Mutating an antibody Fv against a bacterial Roadblock/LAMTOR2 domain-containing protein

Target sequence: MLETLDRLKSSSGVLAVILTDLDGAILYTASDMDIAPPLVRGMILSFAGYMQQIVTQLDMGKLTEVDVETTTGRIMVVRTKDSVLSILTTRQSNLGIIRIAMGRALKDLSESA

Starting Fv, numbered sequentially along each chain: VH: QVQLQESGAEVMKPGASVKISCKATGYTFTIHQMEWMKQRPGGGLEYIGEINPLNGIKYYNEKFKGKATFTADTSSNTAYMQLSSLTSEDSAVYYCARFTIRGLYWGQGTTLTVSS VL: DIELTQSPATLSVTPGDSVSLSCRASQSVRKFLHWYQQKSHEPPRLLIKYASTLESGIPSRFSGSGSGTDFTLSINSVETEDFGMYFCGQFYELPLTFGGGTKLEIK

Predicted structure:
């Protein structure tokens, strides 16, 4: 699991990889960003909370994935059955390569549970 | 003006519980996590944990699991820390702080004295 | 948990002396280390953020350096108002941790 997350972080254009359990406890963090990982985690969890609030009010079930494109990058948040994986990337990153690396990490997380 | 106002000093007996409040003004309460710290007389700072006021997600330092409990009330912009089963080891100044990209910004502290 | 070891524990100096305070982390915290000053009966006051950035309103005689595991707070020409406790704190990972402090006192 740690090796898979390290490989995801090493993918071109990946700025940060943060894994938490469903209660927000940090399970893995690696970041090149100039913002402290605990702050990035807090910002992502707050954003996901706002989005879940909207999803709930619209009666659309549970939030499973958020993909946010900005002028400089991308934020991807994926909820598994027992964890939350968050990935921050540059805008020019190869999304296909990153999604393959994400898929491997998510599979490894589901098998190690 | 941003301000964290903690509740006043407390004198408690061993075995009791206490709830310390931290009222936030001057910013949107839900955008910053609230951190809690302990400082015993003449001692260093210890991190107790944090709460995200928006969604209630909490982190507790292992040393304080079972001792501290965090809550937040968004209608009053107030965070709370309850300390249970008080002993003399809990006598300290307790700080809340908001965690920002610029650093920690601290309340004035609440002095707790636990005396038999 | 990331341990922060401060040295020396006490530093006795005369006003006008220049001093350096050390903070060493048990593992890399990159630049995510703050320095705080604390005077008696006051909350900690942020001096240096991100290892080396001076907080607004802090005199330029204070400076910070280092990254990774070794960090230094320098005070050029200590003034009487500088006596007190100095703490480093890391914010690279939870739990947040603090050094044991260095007491700067008058000789």
């Amino acid at each position: 699991m740690l090796e898979t997350l390290d490989r995801l972080k090493s993918s071109s254009g990946v700025l940060a990889v943060i894994l938490t359990d469903l209660d927000g406890a940090i399970l893995y963090t690696a970041s090149d960003m100039d913002i402290a990982p605990p702050l990035v985690r807090g910002m992502i969890l707050s954003f996901a909370g706002y989005m879940q609030q909207i999803v709930t009010q619209l009666d659309m079930g549970k939030l499973t994935e958020v993909d946010v494109e900005t002028t400089t990058g991308r934020i991807m948040v994926v909820r598994t059955k027992d964890s939350v994986l968050s990935i921050l990337t540059t805008r020019q990153s190869n999304l296909g390569i990153i999604r393959i690396a994400m898929g491997r990490a998510l599979k490894d997380l589901s098998e190690s549970a | 003006q941003v301000q964290l106002q903690e509740s006043g000093a407390e004198v408690m007996k061993p075995g009791a519980s206490v709830k310390i409040s931290c009222k936030a003004t001057g910013y949107t309460f839900t955008i910053h996590q609230m951190e809690w710290m302990k400082q015993r007389p003449g001692g260093g700072l210890e991190y107790i944990g944090e709460i995200n006021p928006l969604n209630g997600i909490k982190y507790y330092n292992e040393k304080f699991k079972g001792k501290a409990t965090f809550t937040a009330d968004t209608s009053s912009n107030t965070a709370y820390m309850q300390l249970s089963s008080l002993t003399s080891e809990d006598s300290a100044v307790y700080y809340c702080a908001r965690f920002t990209i610029r650093g920690l910004y601290w309340g004035q502290g609440t002095t707790l004295t636990v005396s038999s | 948990d990331i341990e922060l070891t401060q040295s020396p524990a006490t530093l006795s100096v005369t006003p006008g002396d220049s001093v350096s305070l050390s903070c060493r982390a048990s593992q890399s915290v990159r630049k995510f280390l703050h320095w705080y000053q604390q005077k008696s009966h006051e909350p900690p006051r942020l001096l240096i953020k991100y290892a080396s950035t001076l907080e607004s309103g802090i005199p330029s005689r204070f400076s910070g350096s280092g990254s990774g595991t070794d960090f230094t707070l320098s005070i050029n020409s200590v003034e009487t108002e500088d006596f007190g406790m100095y703490f480093c704190g890391q914010f690279y990972e939870l739990p947040l941790t603090f050094g044991g402090g260095t007491k700067l006192e008058i000789k």

All structures here are models, and every statement about binding is a prediction drawn from the modeled interface, not a measurement.

1. The first mutant carried light-chain E93V in CDR-L3, where Glu93 only grazed the target's Pro38. Computed binding stayed level, and the starting design remained the running best. Valine was just as marginal a neighbor of Pro38, which suggests that neither a charge nor a small hydrophobic group mattered much at this edge of the interface.

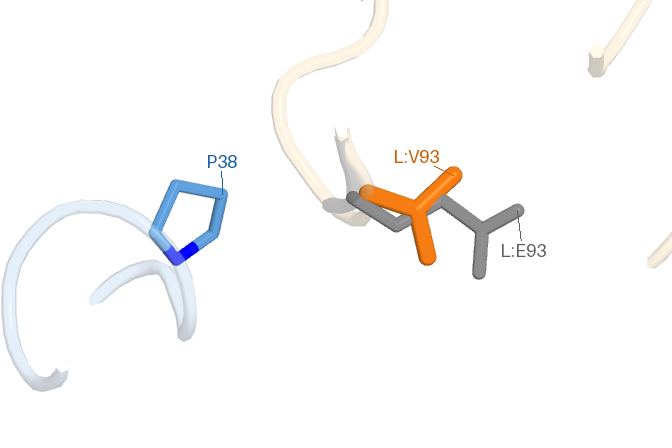
Light-chain E93V beside the target's Pro38, with the old side chain in gray, the new one in orange and target residues in blue. Throughout, dashed lines are the polar contacts of just the one model drawn; the discussion ignores those that don't recur across predictions.

2. Heavy-chain F99L replaced a CDR-H3 ring that rested against the target's Pro38 and Leu39. The mutant was expected to bind about as well as the running best and was not kept. Leucine held on to Leu39 but no longer reached Pro38, so a smaller hydrophobic side chain seemed sufficient in this setting.

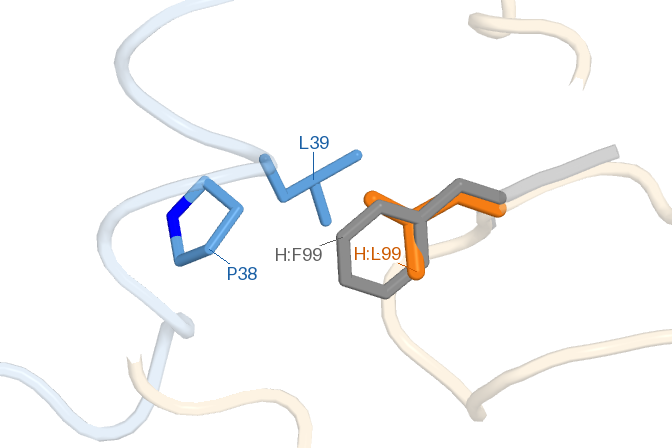
Heavy-chain F99L with the target's Pro38 and Leu39.

3. In CDR-H2, heavy-chain Ile57 lay against the target's Asp23 and Leu45, and I57T made it shorter and more polar. Computed binding hardly moved, leaving the running best in place. Threonine made no lasting contact with the target, implying that the isoleucine's contacts had contributed little.

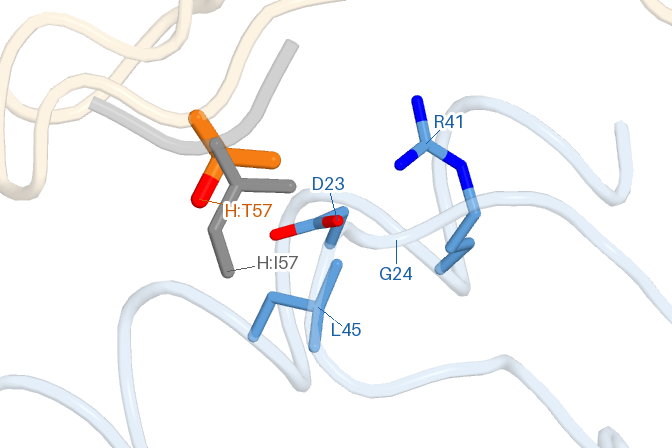
Heavy-chain I57T with the target's Asp23, Gly24, Arg41 and Leu45.

4. Heavy-chain M34L altered a CDR-H1 residue that had no consistent contact with the target. Predicted binding was essentially unchanged, and the mutation was dropped. Leucine also stayed clear of the target, as is plausible for a conservative swap at a position that usually faces the antibody's core.

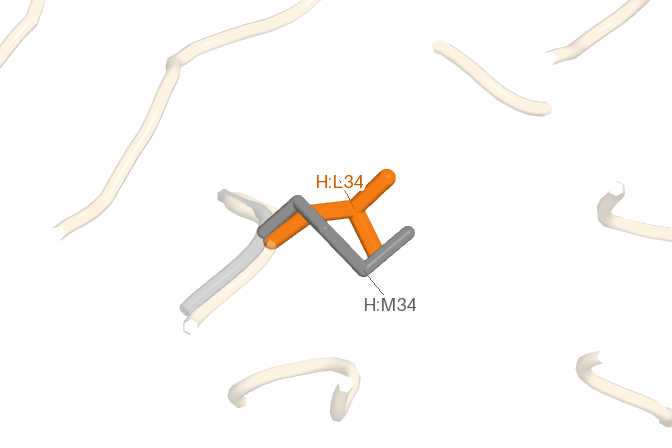
Heavy-chain M34L, with no target residue near enough to be drawn.

5. Light-chain F91R put arginine in place of a CDR-L3 phenylalanine that leaned on the target's Ala36. This mutant was expected to be a weaker binder than the running best and was discarded. The model could not place it reliably, so its contacts are unknown. A long, charged side chain may have been hard to accommodate beside the nonpolar stretch around Ala36.

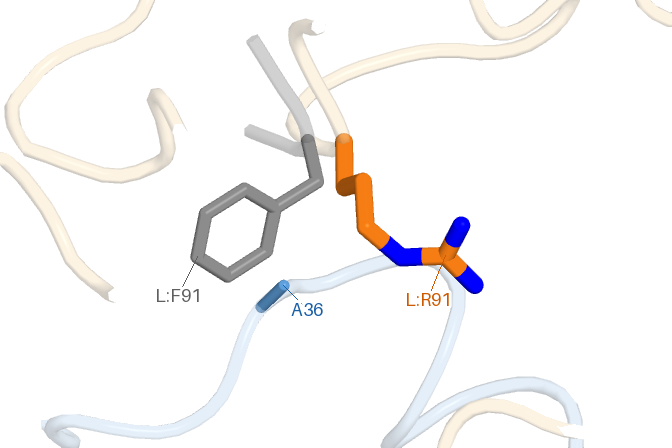
Light-chain F91R with the target's Ala36.

6. Light-chain F91T exchanged the same ring, next to the target's Ala36, for a small, uncharged side chain. Computed binding held steady, and the running best stayed as it was. Threonine merely brushed the target's Ala36 and Pro38, and heavy-chain Thr30 lost its hydrogen bond to the target's Tyr50. Since the ring proved dispensable here, arginine's penalty probably came from its charge or length.

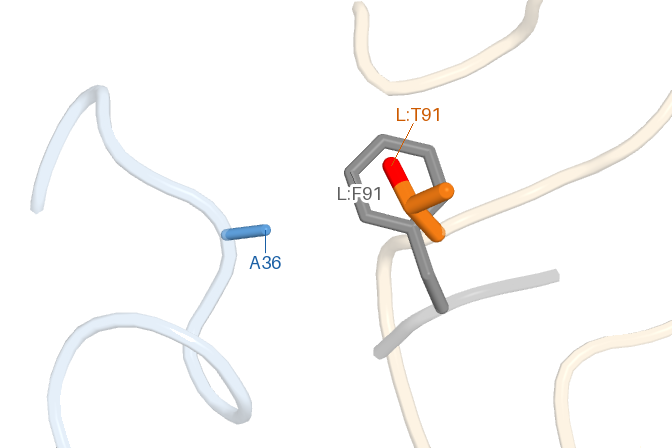
Light-chain F91T with the target's Ala36.

7. Light-chain Phe32, in CDR-L1, stretched along the target's Asp34, Ile35, Ala36 and Pro37. With F32L, computed binding went down, and phenylalanine was retained. No trustworthy arrangement of the complex emerged. Leucine is also hydrophobic, so what was missing may have been the broad, flat face with which the ring covered this segment.

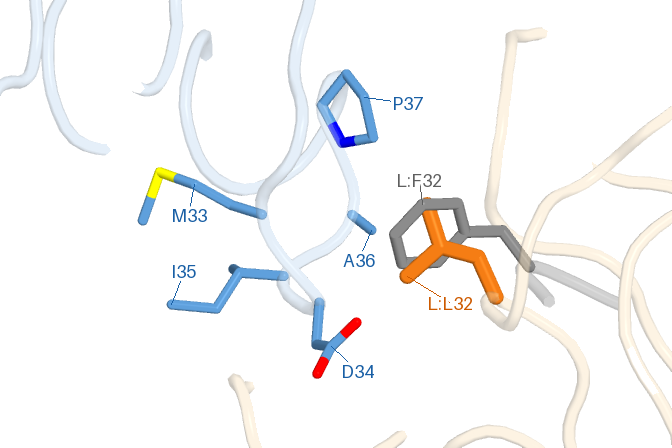
Light-chain F32L with the target's Met33 through Pro37.

8. Heavy-chain L54R changed a CDR-H2 leucine nestled against Ser46 and Tyr50 on a target helix. The result was expected to be a weaker binder, so the starting design was still the running best. The mutant's position on the target was uncertain. Arginine may have been too long and too polar for a spot where leucine could lie snugly against a tyrosine ring.

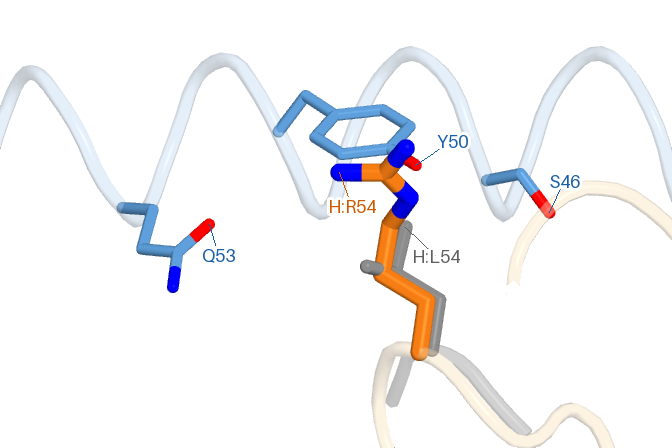
Heavy-chain L54R, laid onto the earlier design's pose, with the target's Ser46, Tyr50 and Gln53.

9. Next door, heavy-chain Asn55 formed a hydrogen bond with the backbone of the target's Leu45, and N55Q lengthened it by one methylene. Computed binding went up, making this mutant the running best. Glutamine kept the hydrogen bond and also settled against the target's Gly49. Elsewhere, heavy-chain Thr30 gained a backbone hydrogen bond to the target's Ser46, while light-chain Phe32 lost contact with the target's Pro37. Glycine leaves a helix surface open, and the longer side chain probably used that room without giving up its amide bond partner.

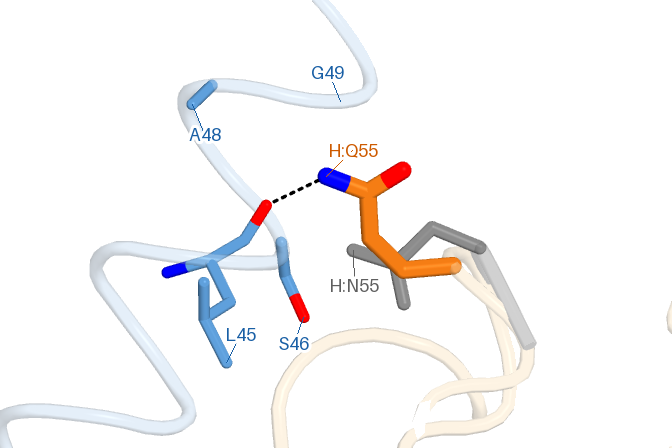
Heavy-chain N55Q with the target's Leu45, Ser46, Ala48 and Gly49.

10. Heavy-chain F99L was tried on the new running best, in which Phe99 sat against the target's Leu39. The prediction showed no real difference, and the mutation was not adopted. Leucine preserved that contact, and light-chain Phe32 regained the target's Pro37. Either hydrophobic side chain apparently served in this background.

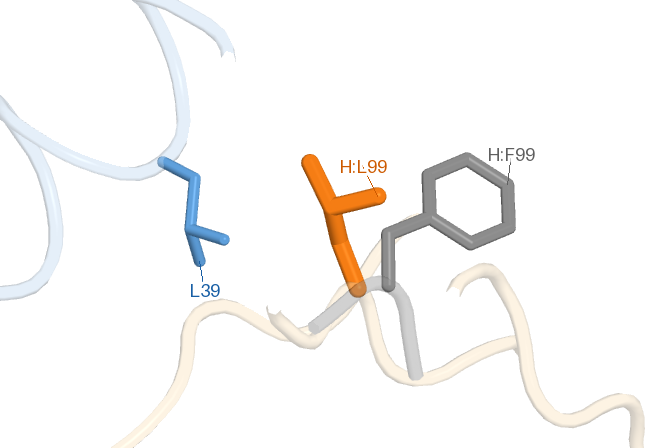
Heavy-chain F99L with the target's Leu39.

11. Heavy-chain T28I affected a CDR-H1 threonine at the fringe of the target's Tyr50. The mutant was expected to bind much like the running best, which stayed unchanged. Isoleucine also only skimmed Tyr50, so the position was probably too distant to profit from a more hydrophobic side chain.

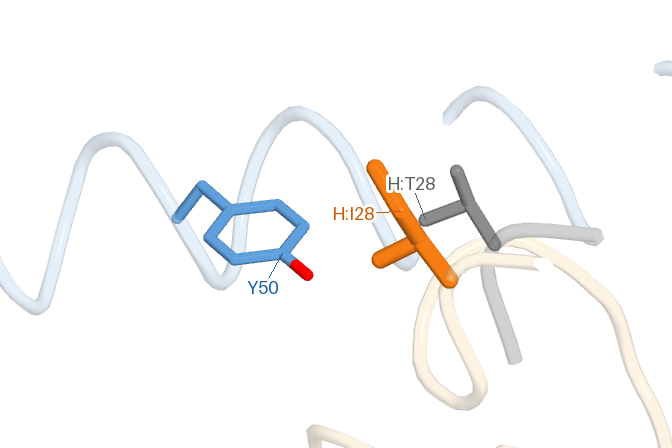
Heavy-chain T28I with the target's Tyr50.

12. Light-chain F32L was revisited with heavy-chain Gln55 present and the ring now covering the target's Asp34, Ile35 and Ala36. Computed binding went down sharply, and the mutant was rejected. Once more the complex could not be modeled with confidence. A loss in both backgrounds strengthened the inference that this ring anchored the light chain.

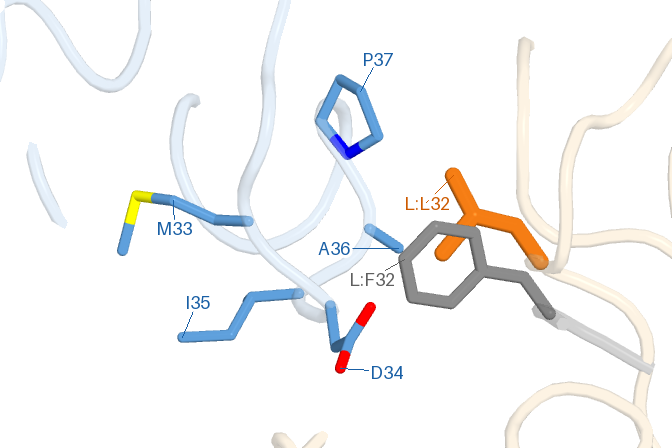
Light-chain F32L with the target's Met33 through Pro37.

13. Heavy-chain I101P introduced proline into CDR-H3, where Ile101 contacted the target's Ile35. This mutant was expected to be a stronger binder and took over as the running best, carrying N55Q+I101P. Proline maintained the Ile35 contact and added one with the target's Met43. Its compact ring likely suited this hydrophobic patch, and its restricted backbone may have steadied the loop.

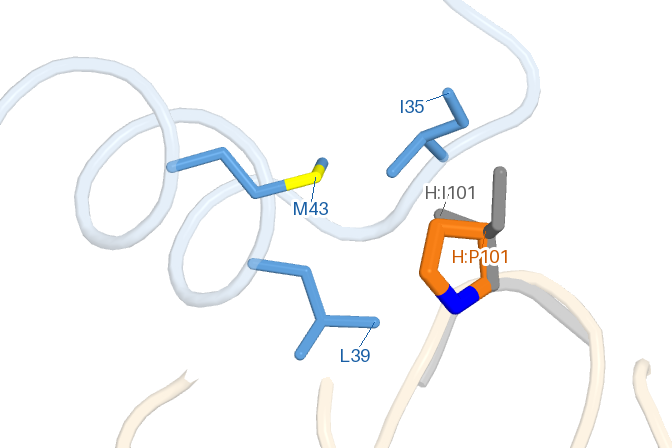
Heavy-chain I101P with the target's Ile35, Leu39 and Met43.

14. Heavy-chain Thr30, in CDR-H1, made a backbone hydrogen bond with the target's Ser46 and also hydrogen-bonded to its Tyr50. T30L lowered computed binding and was set aside. Leucine found no stable contact, while heavy-chain Ile57 and Pro101 lost touch with the target's Gly24 and Met43, respectively. Because the Tyr50 bond had vanished harmlessly in mutant 6, the penalty probably involved a wider shift of the heavy chain, beyond the loss of a hydroxyl.

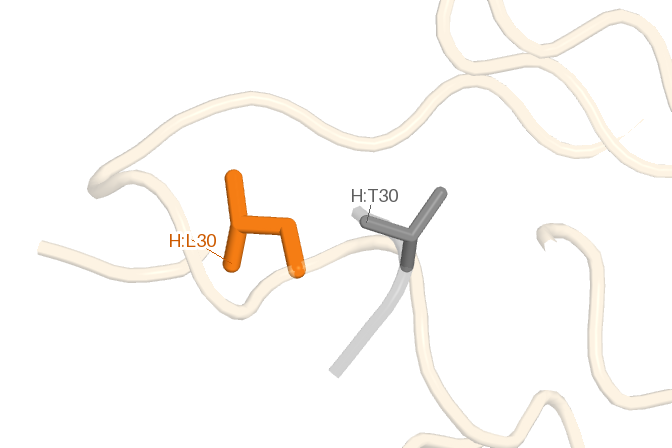
Heavy-chain T30L, with the old binder laid onto the new pose and no target residue near enough to be drawn.

15. Heavy-chain T100S removed a methyl group from a CDR-H3 residue in glancing contact with the target's Leu39. Computed binding went up, and the mutation joined the running best. Serine's own contact was equally faint, so it did not explain the gain. Light-chain Phe91, however, traded the target's Ala36 for Pro38, hinting that the smaller residue let the neighboring loops settle differently.

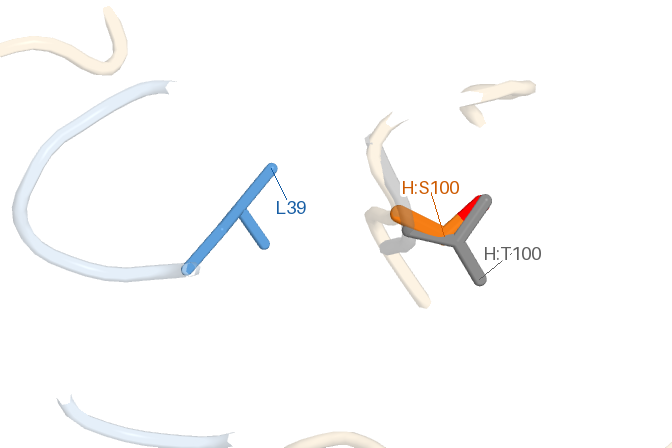
Heavy-chain T100S with the target's Leu39.

16. Heavy-chain F99L was then made alongside Ser100 and Pro101, where Phe99 only just reached the target's Leu39. The mutant was expected to be a weaker binder than the running best, and phenylalanine stayed. Leucine made fuller contact with Leu39, and light-chain Lys31 gained packing against the target's Asp34, but light-chain Phe91 lost the target's Pro38 and Leu39. In the altered loop, Phe99 may have supported Phe91, which would explain why a previously neutral swap now carried a cost.

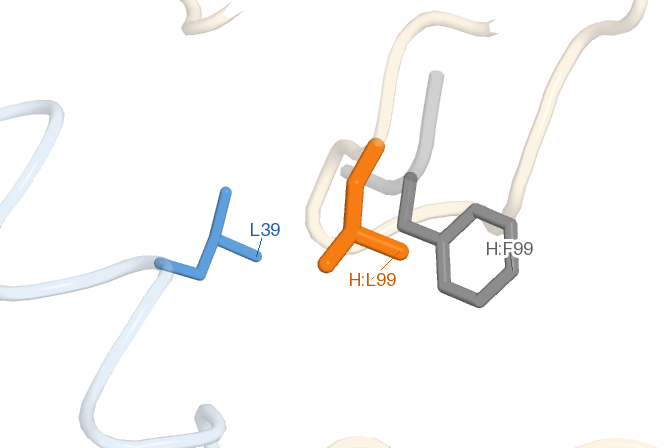
Heavy-chain F99L with the target's Leu39.

The best design overall was mutant 15, with heavy-chain N55Q+T100S+I101P. It was expected to be a far stronger binder than the starting Fv, although its interface was modeled with only moderate confidence.

Final sequences: VH: QVQLQESGAEVMKPGASVKISCKATGYTFTIHQMEWMKQRPGGGLEYIGEINPLQGIKYYNEKFKGKATFTADTSSNTAYMQLSSLTSEDSAVYYCARFSPRGLYWGQGTTLTVSS VL: DIELTQSPATLSVTPGDSVSLSCRASQSVRKFLHWYQQKSHEPPRLLIKYASTLESGIPSRFSGSGSGTDFTLSINSVETEDFGMYFCGQFYELPLTFGGGTKLEIK

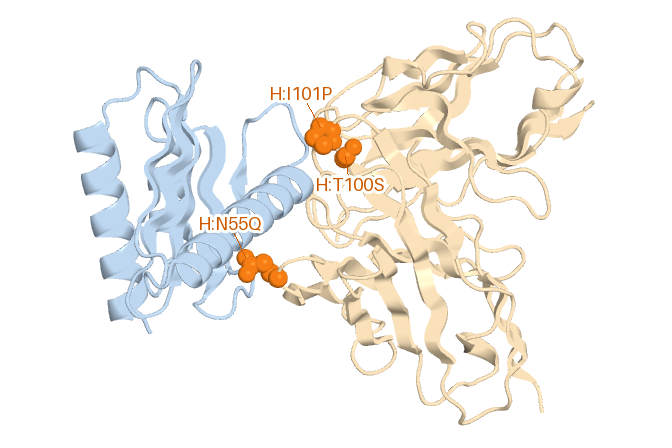
The whole final complex, with the target in pale blue, the binder in pale orange and the side chains that differ from the start as orange spheres.

Along the target's helix from Gly42 to Tyr50, the predictions favored close-fitting, uncharged heavy-chain residues: a small polar threonine at 30, a hydrophobic leucine at 54, and a glutamine at 55 that could reach both the Leu45 backbone and Gly49. At the target's Ile35, Leu39 and Met43, they favored proline at heavy-chain 101, next to a small serine at 100 and, with those in place, phenylalanine at 99. For the target's Asp34 to Pro37, the aromatic ring of light-chain Phe32 was strongly preferred.

Several polar contacts were present in both the starting and final models, though no mutant tested them. Heavy-chain Glu50 and light-chain Lys31 formed salt bridges with the target's Arg41 and Asp34, respectively. Heavy-chain Asn52 hydrogen-bonded to the target's Ser46, and light-chain Arg30 to its backbone from Ser31 to Met33.

The predictions argued against arginine at heavy-chain 54 or light-chain 91, and against leucine at light-chain 32, heavy-chain 30 or, in the final loop, heavy-chain 99. The swaps tried at heavy-chain 28, 34 and 57 and light-chain 93 made little computed difference. The predicted gains came instead from modest changes in length and shape in CDR-H2 and CDR-H3.